Nanobody variants against a RelE/StbE family toxin

The nanobody covers a largely helical surface of its target, a bacterial RelE/StbE family addiction module toxin. Hydrophobic and charged side chains mingle there, bordered by a strand and the N-terminal loop.

Target sequence: MGWNKDTDFKVIFTEKAEKQAQQILDYIAYELENMQAALSVEQDMKDTAARLSYMAGSLKLCDDADLRALGYRTIHFRRHRYFMLYEVIDDCAYVLGIYHALQDYENILR

Starting nanobody: EVQLVESGGGVVQPGGSLRLSCAASGFSISPYRLYWYRQAAGIERELIASISKFGLTDYVDSVKGRFTISRDNSENTMYLQMNSLRAEDTGLYYCAATKLLFFFPEGDPDYWGQGTLVTVSS

Backbone model:
């Protein structure tokens, strides 16, 4: 949770990204019945958002030509195989979606 | 009727402890992220602690190590254990609830309590 006003970027989650985060955590907690893993992924989401608040402008644009043309970038979780798709507008980093590294790549363009 | 009701506030000496409760009625707290805010005289209300529906906690630096947020979904109640209280902890303490996980967090919670007063003085 971003209570510190010293960060370079204000991190803003879209409604889509919020819904994806909830779906990921609910799946792990309730479908996989693993509350400890859900907490670990939730902590990694929080830590990744904190890193984004300082690093959003320094990470590469996406390799995919269409995503790059839109100005989109990614930041990967450190402990789990997820990433956040985001864009920078002024001093804000808008998290557009959260995806598993292998399963959601082709659906990003839709 | 939907309500959040805080209790447990009072007058305590510096170094003392208090335990606040926030009881919900008319809805289940289970799917909600829960918050404690406080408001000192002449100051804007500040978020001091939160707990996710999965139990992940977060605290403002000034209370870390001294305050512990917890929840008991079976009692439909959230708690704030406050230890090592200081004069600057004096204020009106509110609980709040939202279904959002990361939606831009300075927004409006879905529900607010009425507040319970904590006074830390010699």

All structures and outcomes come from comparing computed models, not from measurement. Each candidate edits the incumbent, the best design so far, and its edits are kept only if it takes that place. Numbering is sequential along each chain, with no antibody scheme.

What does F103I do in CDR3?

Prediction: Computed binding stays about level. The phenylalanine has no stable contact, whereas isoleucine rests against target F13 and M45. The added packing brings no evident benefit, so the starting design remains the incumbent.

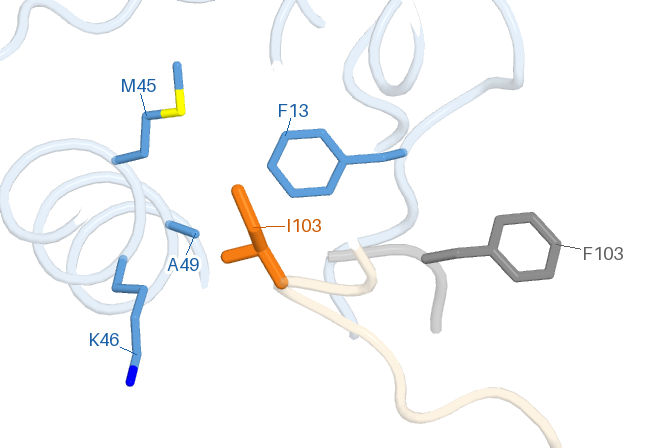
F103I near target F13 and M45, with the old side chain gray, the new one orange and target residues blue. In every panel, a dashed line is a polar contact in that particular model; some don't hold up in repeat predictions, and the text doesn't count them.

How does L56T fare in CDR2?

Prediction: The candidate is expected to be a far weaker binder. Leucine lies against target E42 and Q43, and the shorter, more polar threonine may cover them poorly. The candidate cannot be placed reliably on the target, so its contacts are unknown.

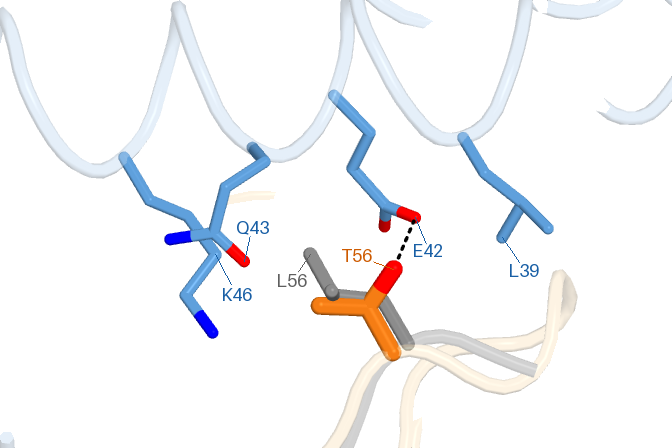
L56T beside target L39, E42, Q43 and K46.

What follows from S52K/L100Q?

Prediction: Computed binding goes down. In CDR2, a serine that hydrogen-bonds to target E42 becomes a lysine close to target K46, another positive charge. In CDR3, glutamine gives up leucine's packing on target E18. The nanobody shifts, and either edit could be responsible.

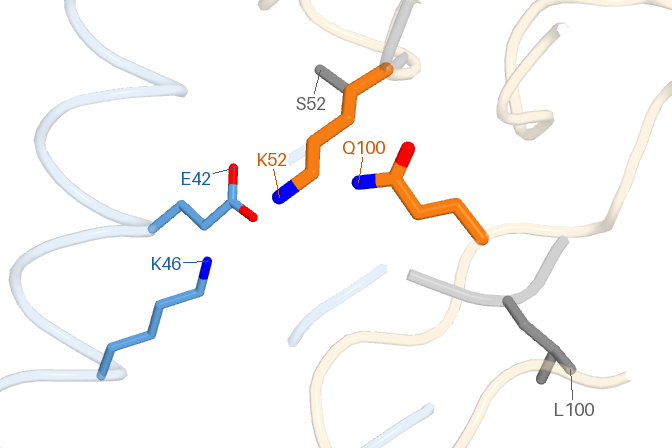
S52K/L100Q with target E42 and K46.

What about F54Y in CDR2?

Prediction: This candidate is predicted to bind more tightly. The ring keeps target L25, A29, Y30 and M35, loses L39, and gains a hydrogen bond to target D26. Tyrosine probably suits a hydrophobic patch with an acid at its edge. F54Y joins the incumbent.

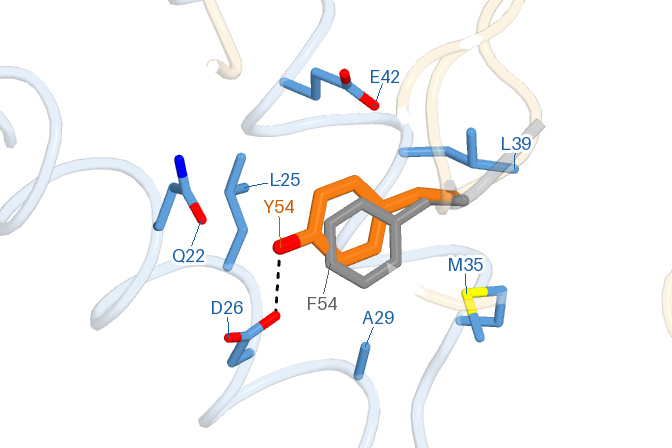
F54Y among target L25, D26, A29, M35 and L39.

How does S52N/Y59R compare?

Prediction: Computed binding drops sharply. Asparagine still hydrogen-bonds to target E42 and also presses against it, while arginine loses tyrosine's faint contact with target W3. These modest CDR2 differences do not explain so large a fall.

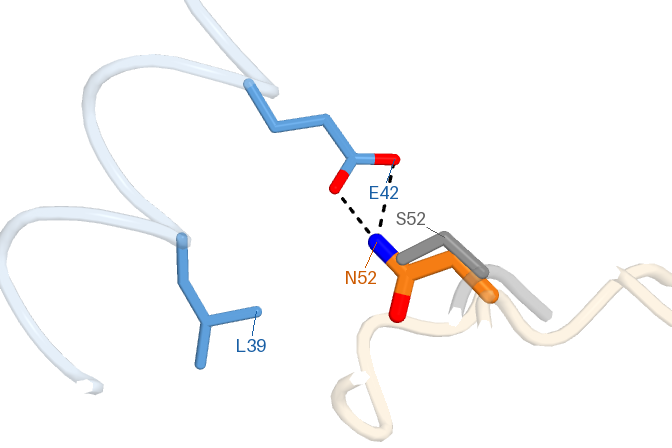
S52N beside target L39 and E42.

And S52Y alone?

Prediction: Much weaker binding is expected. Serine's small hydroxyl group bonds to target E42, but with tyrosine no dependable binding arrangement emerges. All three larger replacements appear in losing candidates, suggesting that space here is limited.

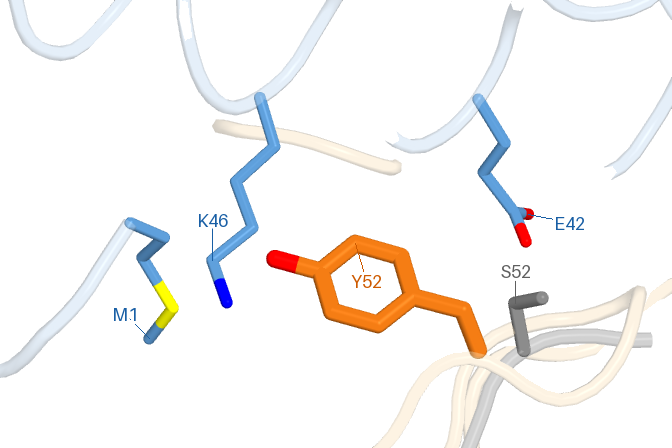
S52Y with target M1, E42 and K46.

What happens with R33F in CDR1?

Prediction: Computed binding goes up substantially. Arginine's salt bridge to target E42 gives way to a ring lying on target Q22, and binder K53 gains a hydrogen bond to that glutamine. Burying charges means stripping away water, so the packing may be worth more than the ion pair. R33F is carried forward.

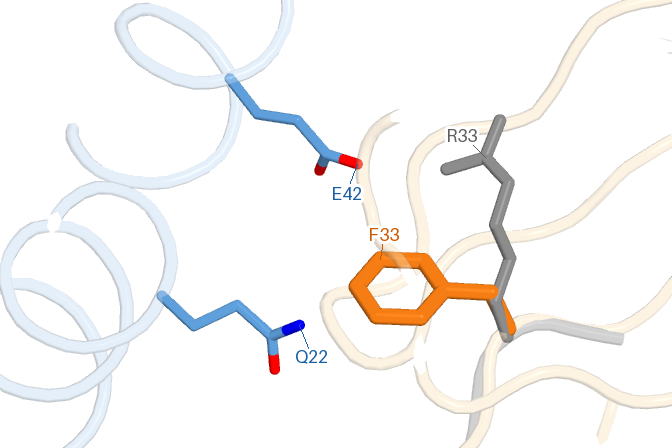
R33F with target Q22 and E42.

Where does K53R/Y54F leave the design?

Prediction: It is predicted to bind far more weakly. Arginine preserves lysine's hydrogen bond to target Q22 and salt bridge to target D26. Phenylalanine, however, cannot make the incumbent tyrosine's hydrogen bonds to target D26 and the Q22 backbone. The missing hydroxyl is the likelier cause, given the earlier F54Y result.

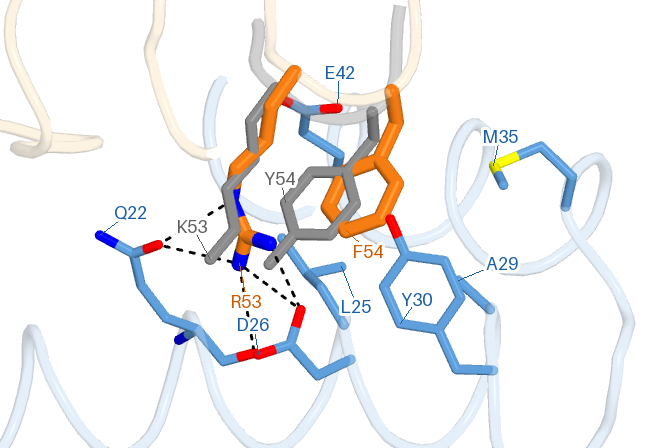
K53R/Y54F near target Q22, L25, D26 and Y30.

What is the effect of F33Y/P105D?

Prediction: Computed binding falls steeply. Tyrosine exchanges packing on target Q22 for a hydrogen bond to target E42. In CDR3, aspartate loses proline's contact with target W3 and only grazes target K10, while framework residues L47 and V60 also leave that tryptophan. Lost packing may outweigh the new bond, but the two edits cannot be separated.

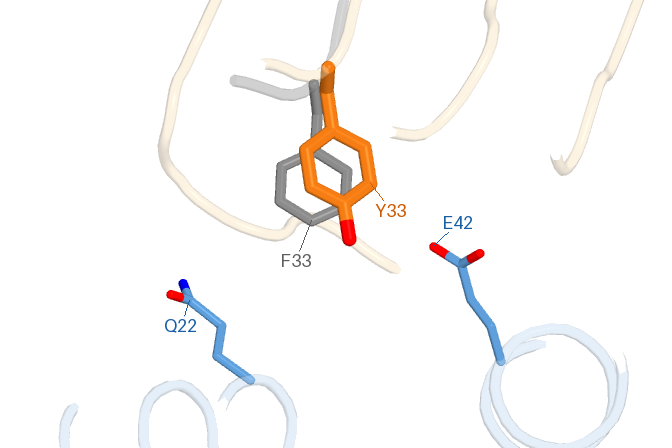
F33Y with target Q22 and E42.

How does CDR2 respond to K53D/L56M?

Prediction: The result is expected to be a much weaker binder. Aspartate replaces the positive partner of target D26 with a like charge, and methionine alters the side chain covering target E42 and Q43. Repulsion is plausible, although the modelled complex is too uncertain to show it.

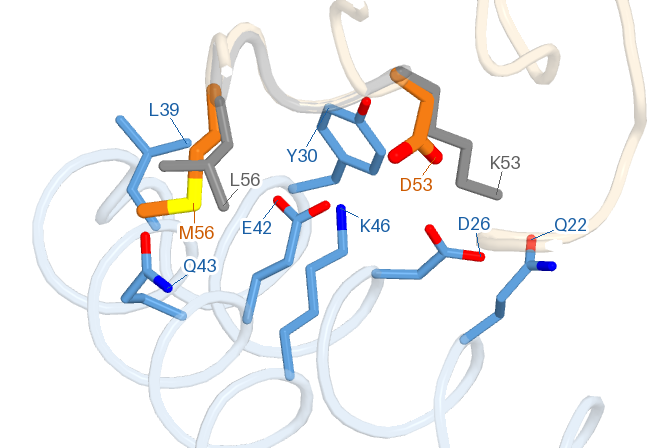
K53D/L56M laid onto the incumbent's pose, near target Q22, D26, E42 and Q43.

What does F103P/F104R bring to CDR3?

Prediction: Computed binding goes up. Position 103 has no lasting target contact before or after, while position 104 moves from V11 to I12 on the target's strand. Binder F102 gains target K46 but loses target A21 and I98. Proline may stiffen the loop helpfully, though neither edit is tested alone. Both enter the incumbent.

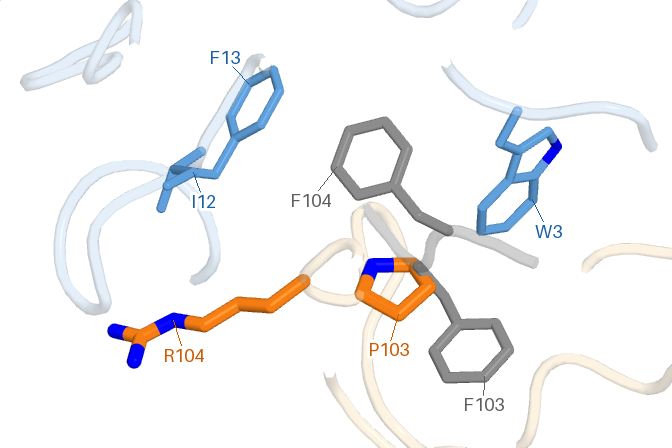
F103P/F104R near target W3, I12 and F13.

What comes of L56I/R104Y?

Prediction: This pair is predicted to bind much more weakly. Isoleucine retains target E42 and Q43 and adds L39, while tyrosine touches target I12 as arginine does. The contacts offer no clear reason for the loss.

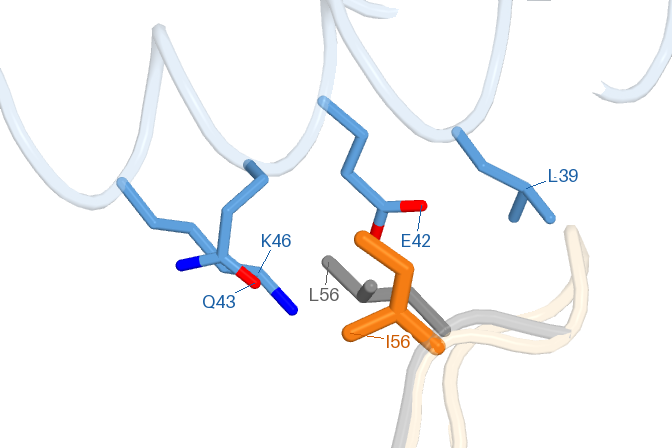
L56I beside target L39, E42, Q43 and K46.

How does G55R/L56E perform?

Prediction: A weaker binder is expected. Position 55 only brushes target L39 either way. Glutamate keeps leucine's packing partners and forms a salt bridge with target K46, but also sits near the negative target E42. Repulsion may offset the attraction, or the loop may miss glycine's flexibility.

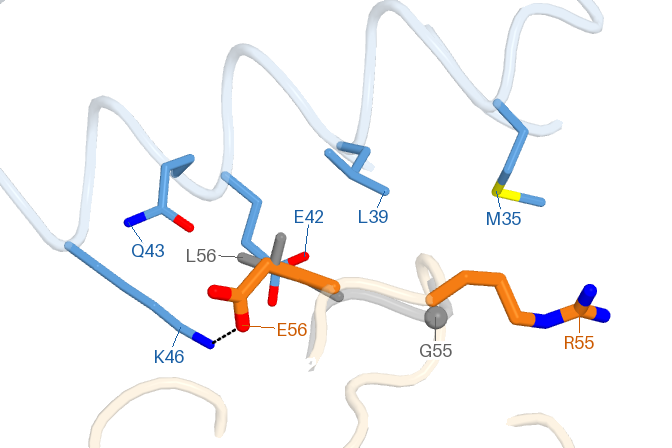
G55R/L56E with target L39, E42, Q43 and K46.

What about P31G/K53R?

Prediction: Computed binding is essentially unchanged, and the incumbent stays. Neither residue at CDR1 position 31 engages the target consistently, and arginine reproduces lysine's bonds to target Q22 and D26. Either positive side chain seems to serve, which further implicates Y54F in the K53R/Y54F result.

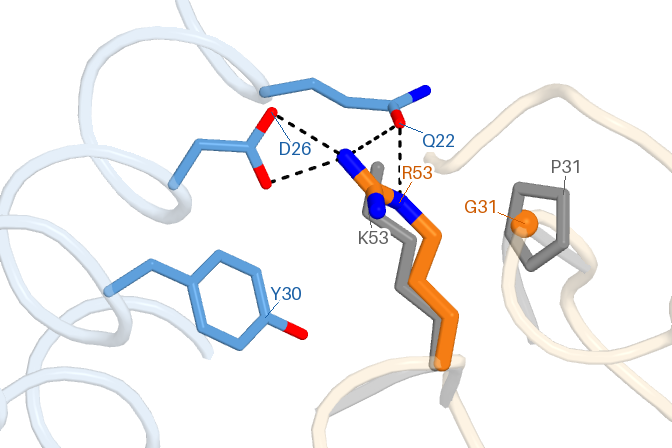
P31G/K53R with target Q22, D26 and Y30.

What happens with Y54W?

Prediction: The candidate is expected to bind about as tightly. Tryptophan also hydrogen-bonds to target D26 and covers L25 and Y30, adding packing on target Q22 and E42 while losing A29 and the backbone bond. An aromatic hydrogen-bond donor appears to be what matters. Tyrosine is retained.

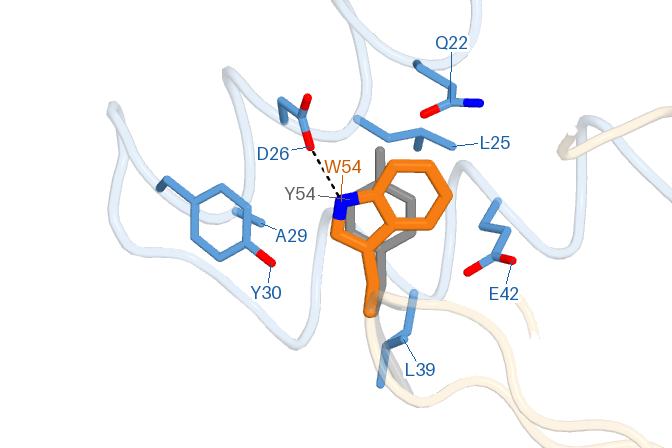
Y54W among target Q22, L25, D26, Y30 and E42.

What does S28T do in CDR1?

Prediction: Computed binding holds steady. Neither serine nor threonine has a persistent partner on the target, and the edit is not kept.

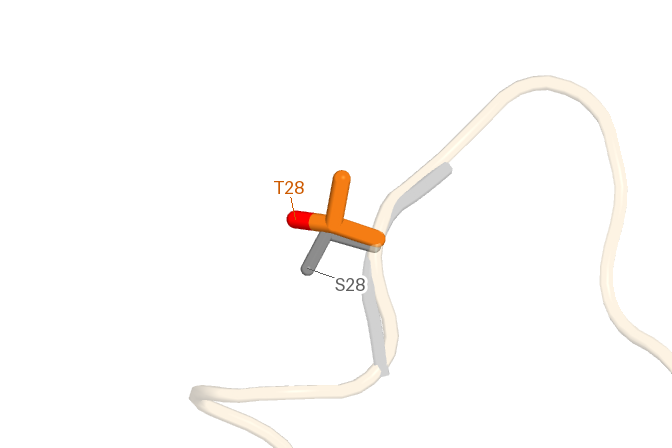
S28T, with no target residue close enough to draw.

How does L56I fare by itself?

Prediction: Computed binding goes down markedly. Isoleucine again touches target L39 as well as leucine's partners, target E42 and Q43, so lost contacts are not the explanation. Like threonine, it branches next to the backbone, a shape that may fit poorly here. This edit alone could account for the L56I/R104Y result.

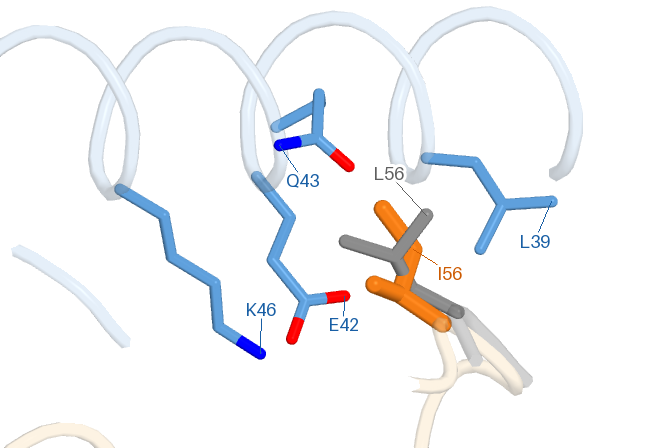
L56I with target L39, E42, Q43 and K46.

What follows from L101Y in CDR3?

Prediction: The nanobody is predicted to bind far more weakly. Tyrosine keeps the backbone hydrogen bond to target E18 and the packing on target E42, adds a hydrogen bond to the latter, and reaches target Q22, L25 and M45. Meanwhile, binder F102 loses target K46 and binder R104 loses target I12. The larger ring may gain its contacts at the expense of the rest of the loop.

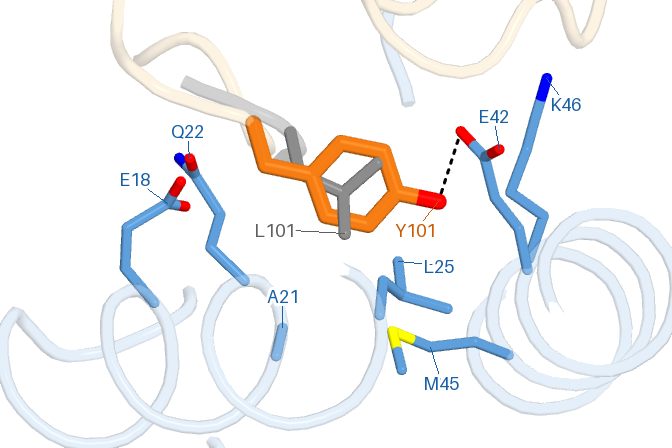
L101Y among target E18, Q22, L25, E42 and M45.

The best design overall carries R33F/F54Y/F103P/F104R. Its interface is modelled with confidence, and it is expected to be a far stronger binder than the start.

Final sequence: EVQLVESGGGVVQPGGSLRLSCAASGFSISPYFLYWYRQAAGIERELIASISKYGLTDYVDSVKGRFTISRDNSENTMYLQMNSLRAEDTGLYYCAATKLLFPRPEGDPDYWGQGTLVTVSS

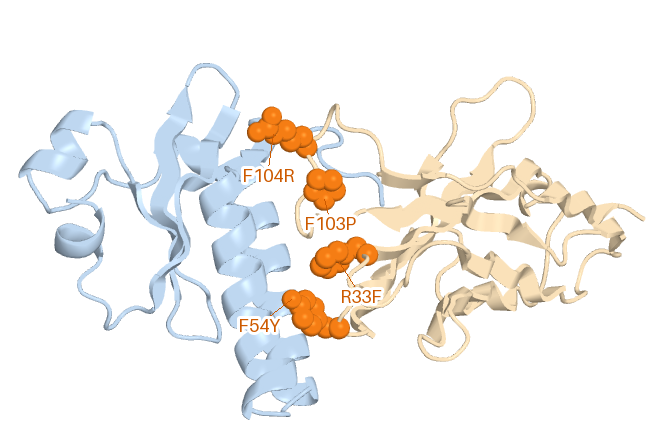
The final complex, with the target pale blue, the binder pale orange and side chains that differ from the start as orange spheres.

What does this target want from a binder? The predictions favor phenylalanine at binder position 33, against target Q22. In CDR2, they favor a small serine at 52 for target E42, lysine or arginine at 53 for target Q22 and D26, and leucine at 56 over target E42 and Q43. Position 54 does best with tyrosine or tryptophan, which can cover the patch around target L25 while donating a hydrogen bond to target D26.

In CDR3, the favored design holds target Q22 and E18 through the backbone of binder K99, L101 and F102, sets the F102 ring against target F13 and M45, and pairs proline at 103 with arginine at 104. The predictions argue against bulk at 52, threonine or isoleucine at 56, tyrosine at 101 and, less certainly, like charges near target D26, E42 or K46. Extra contacts alone are a poor guide to computed binding on this surface.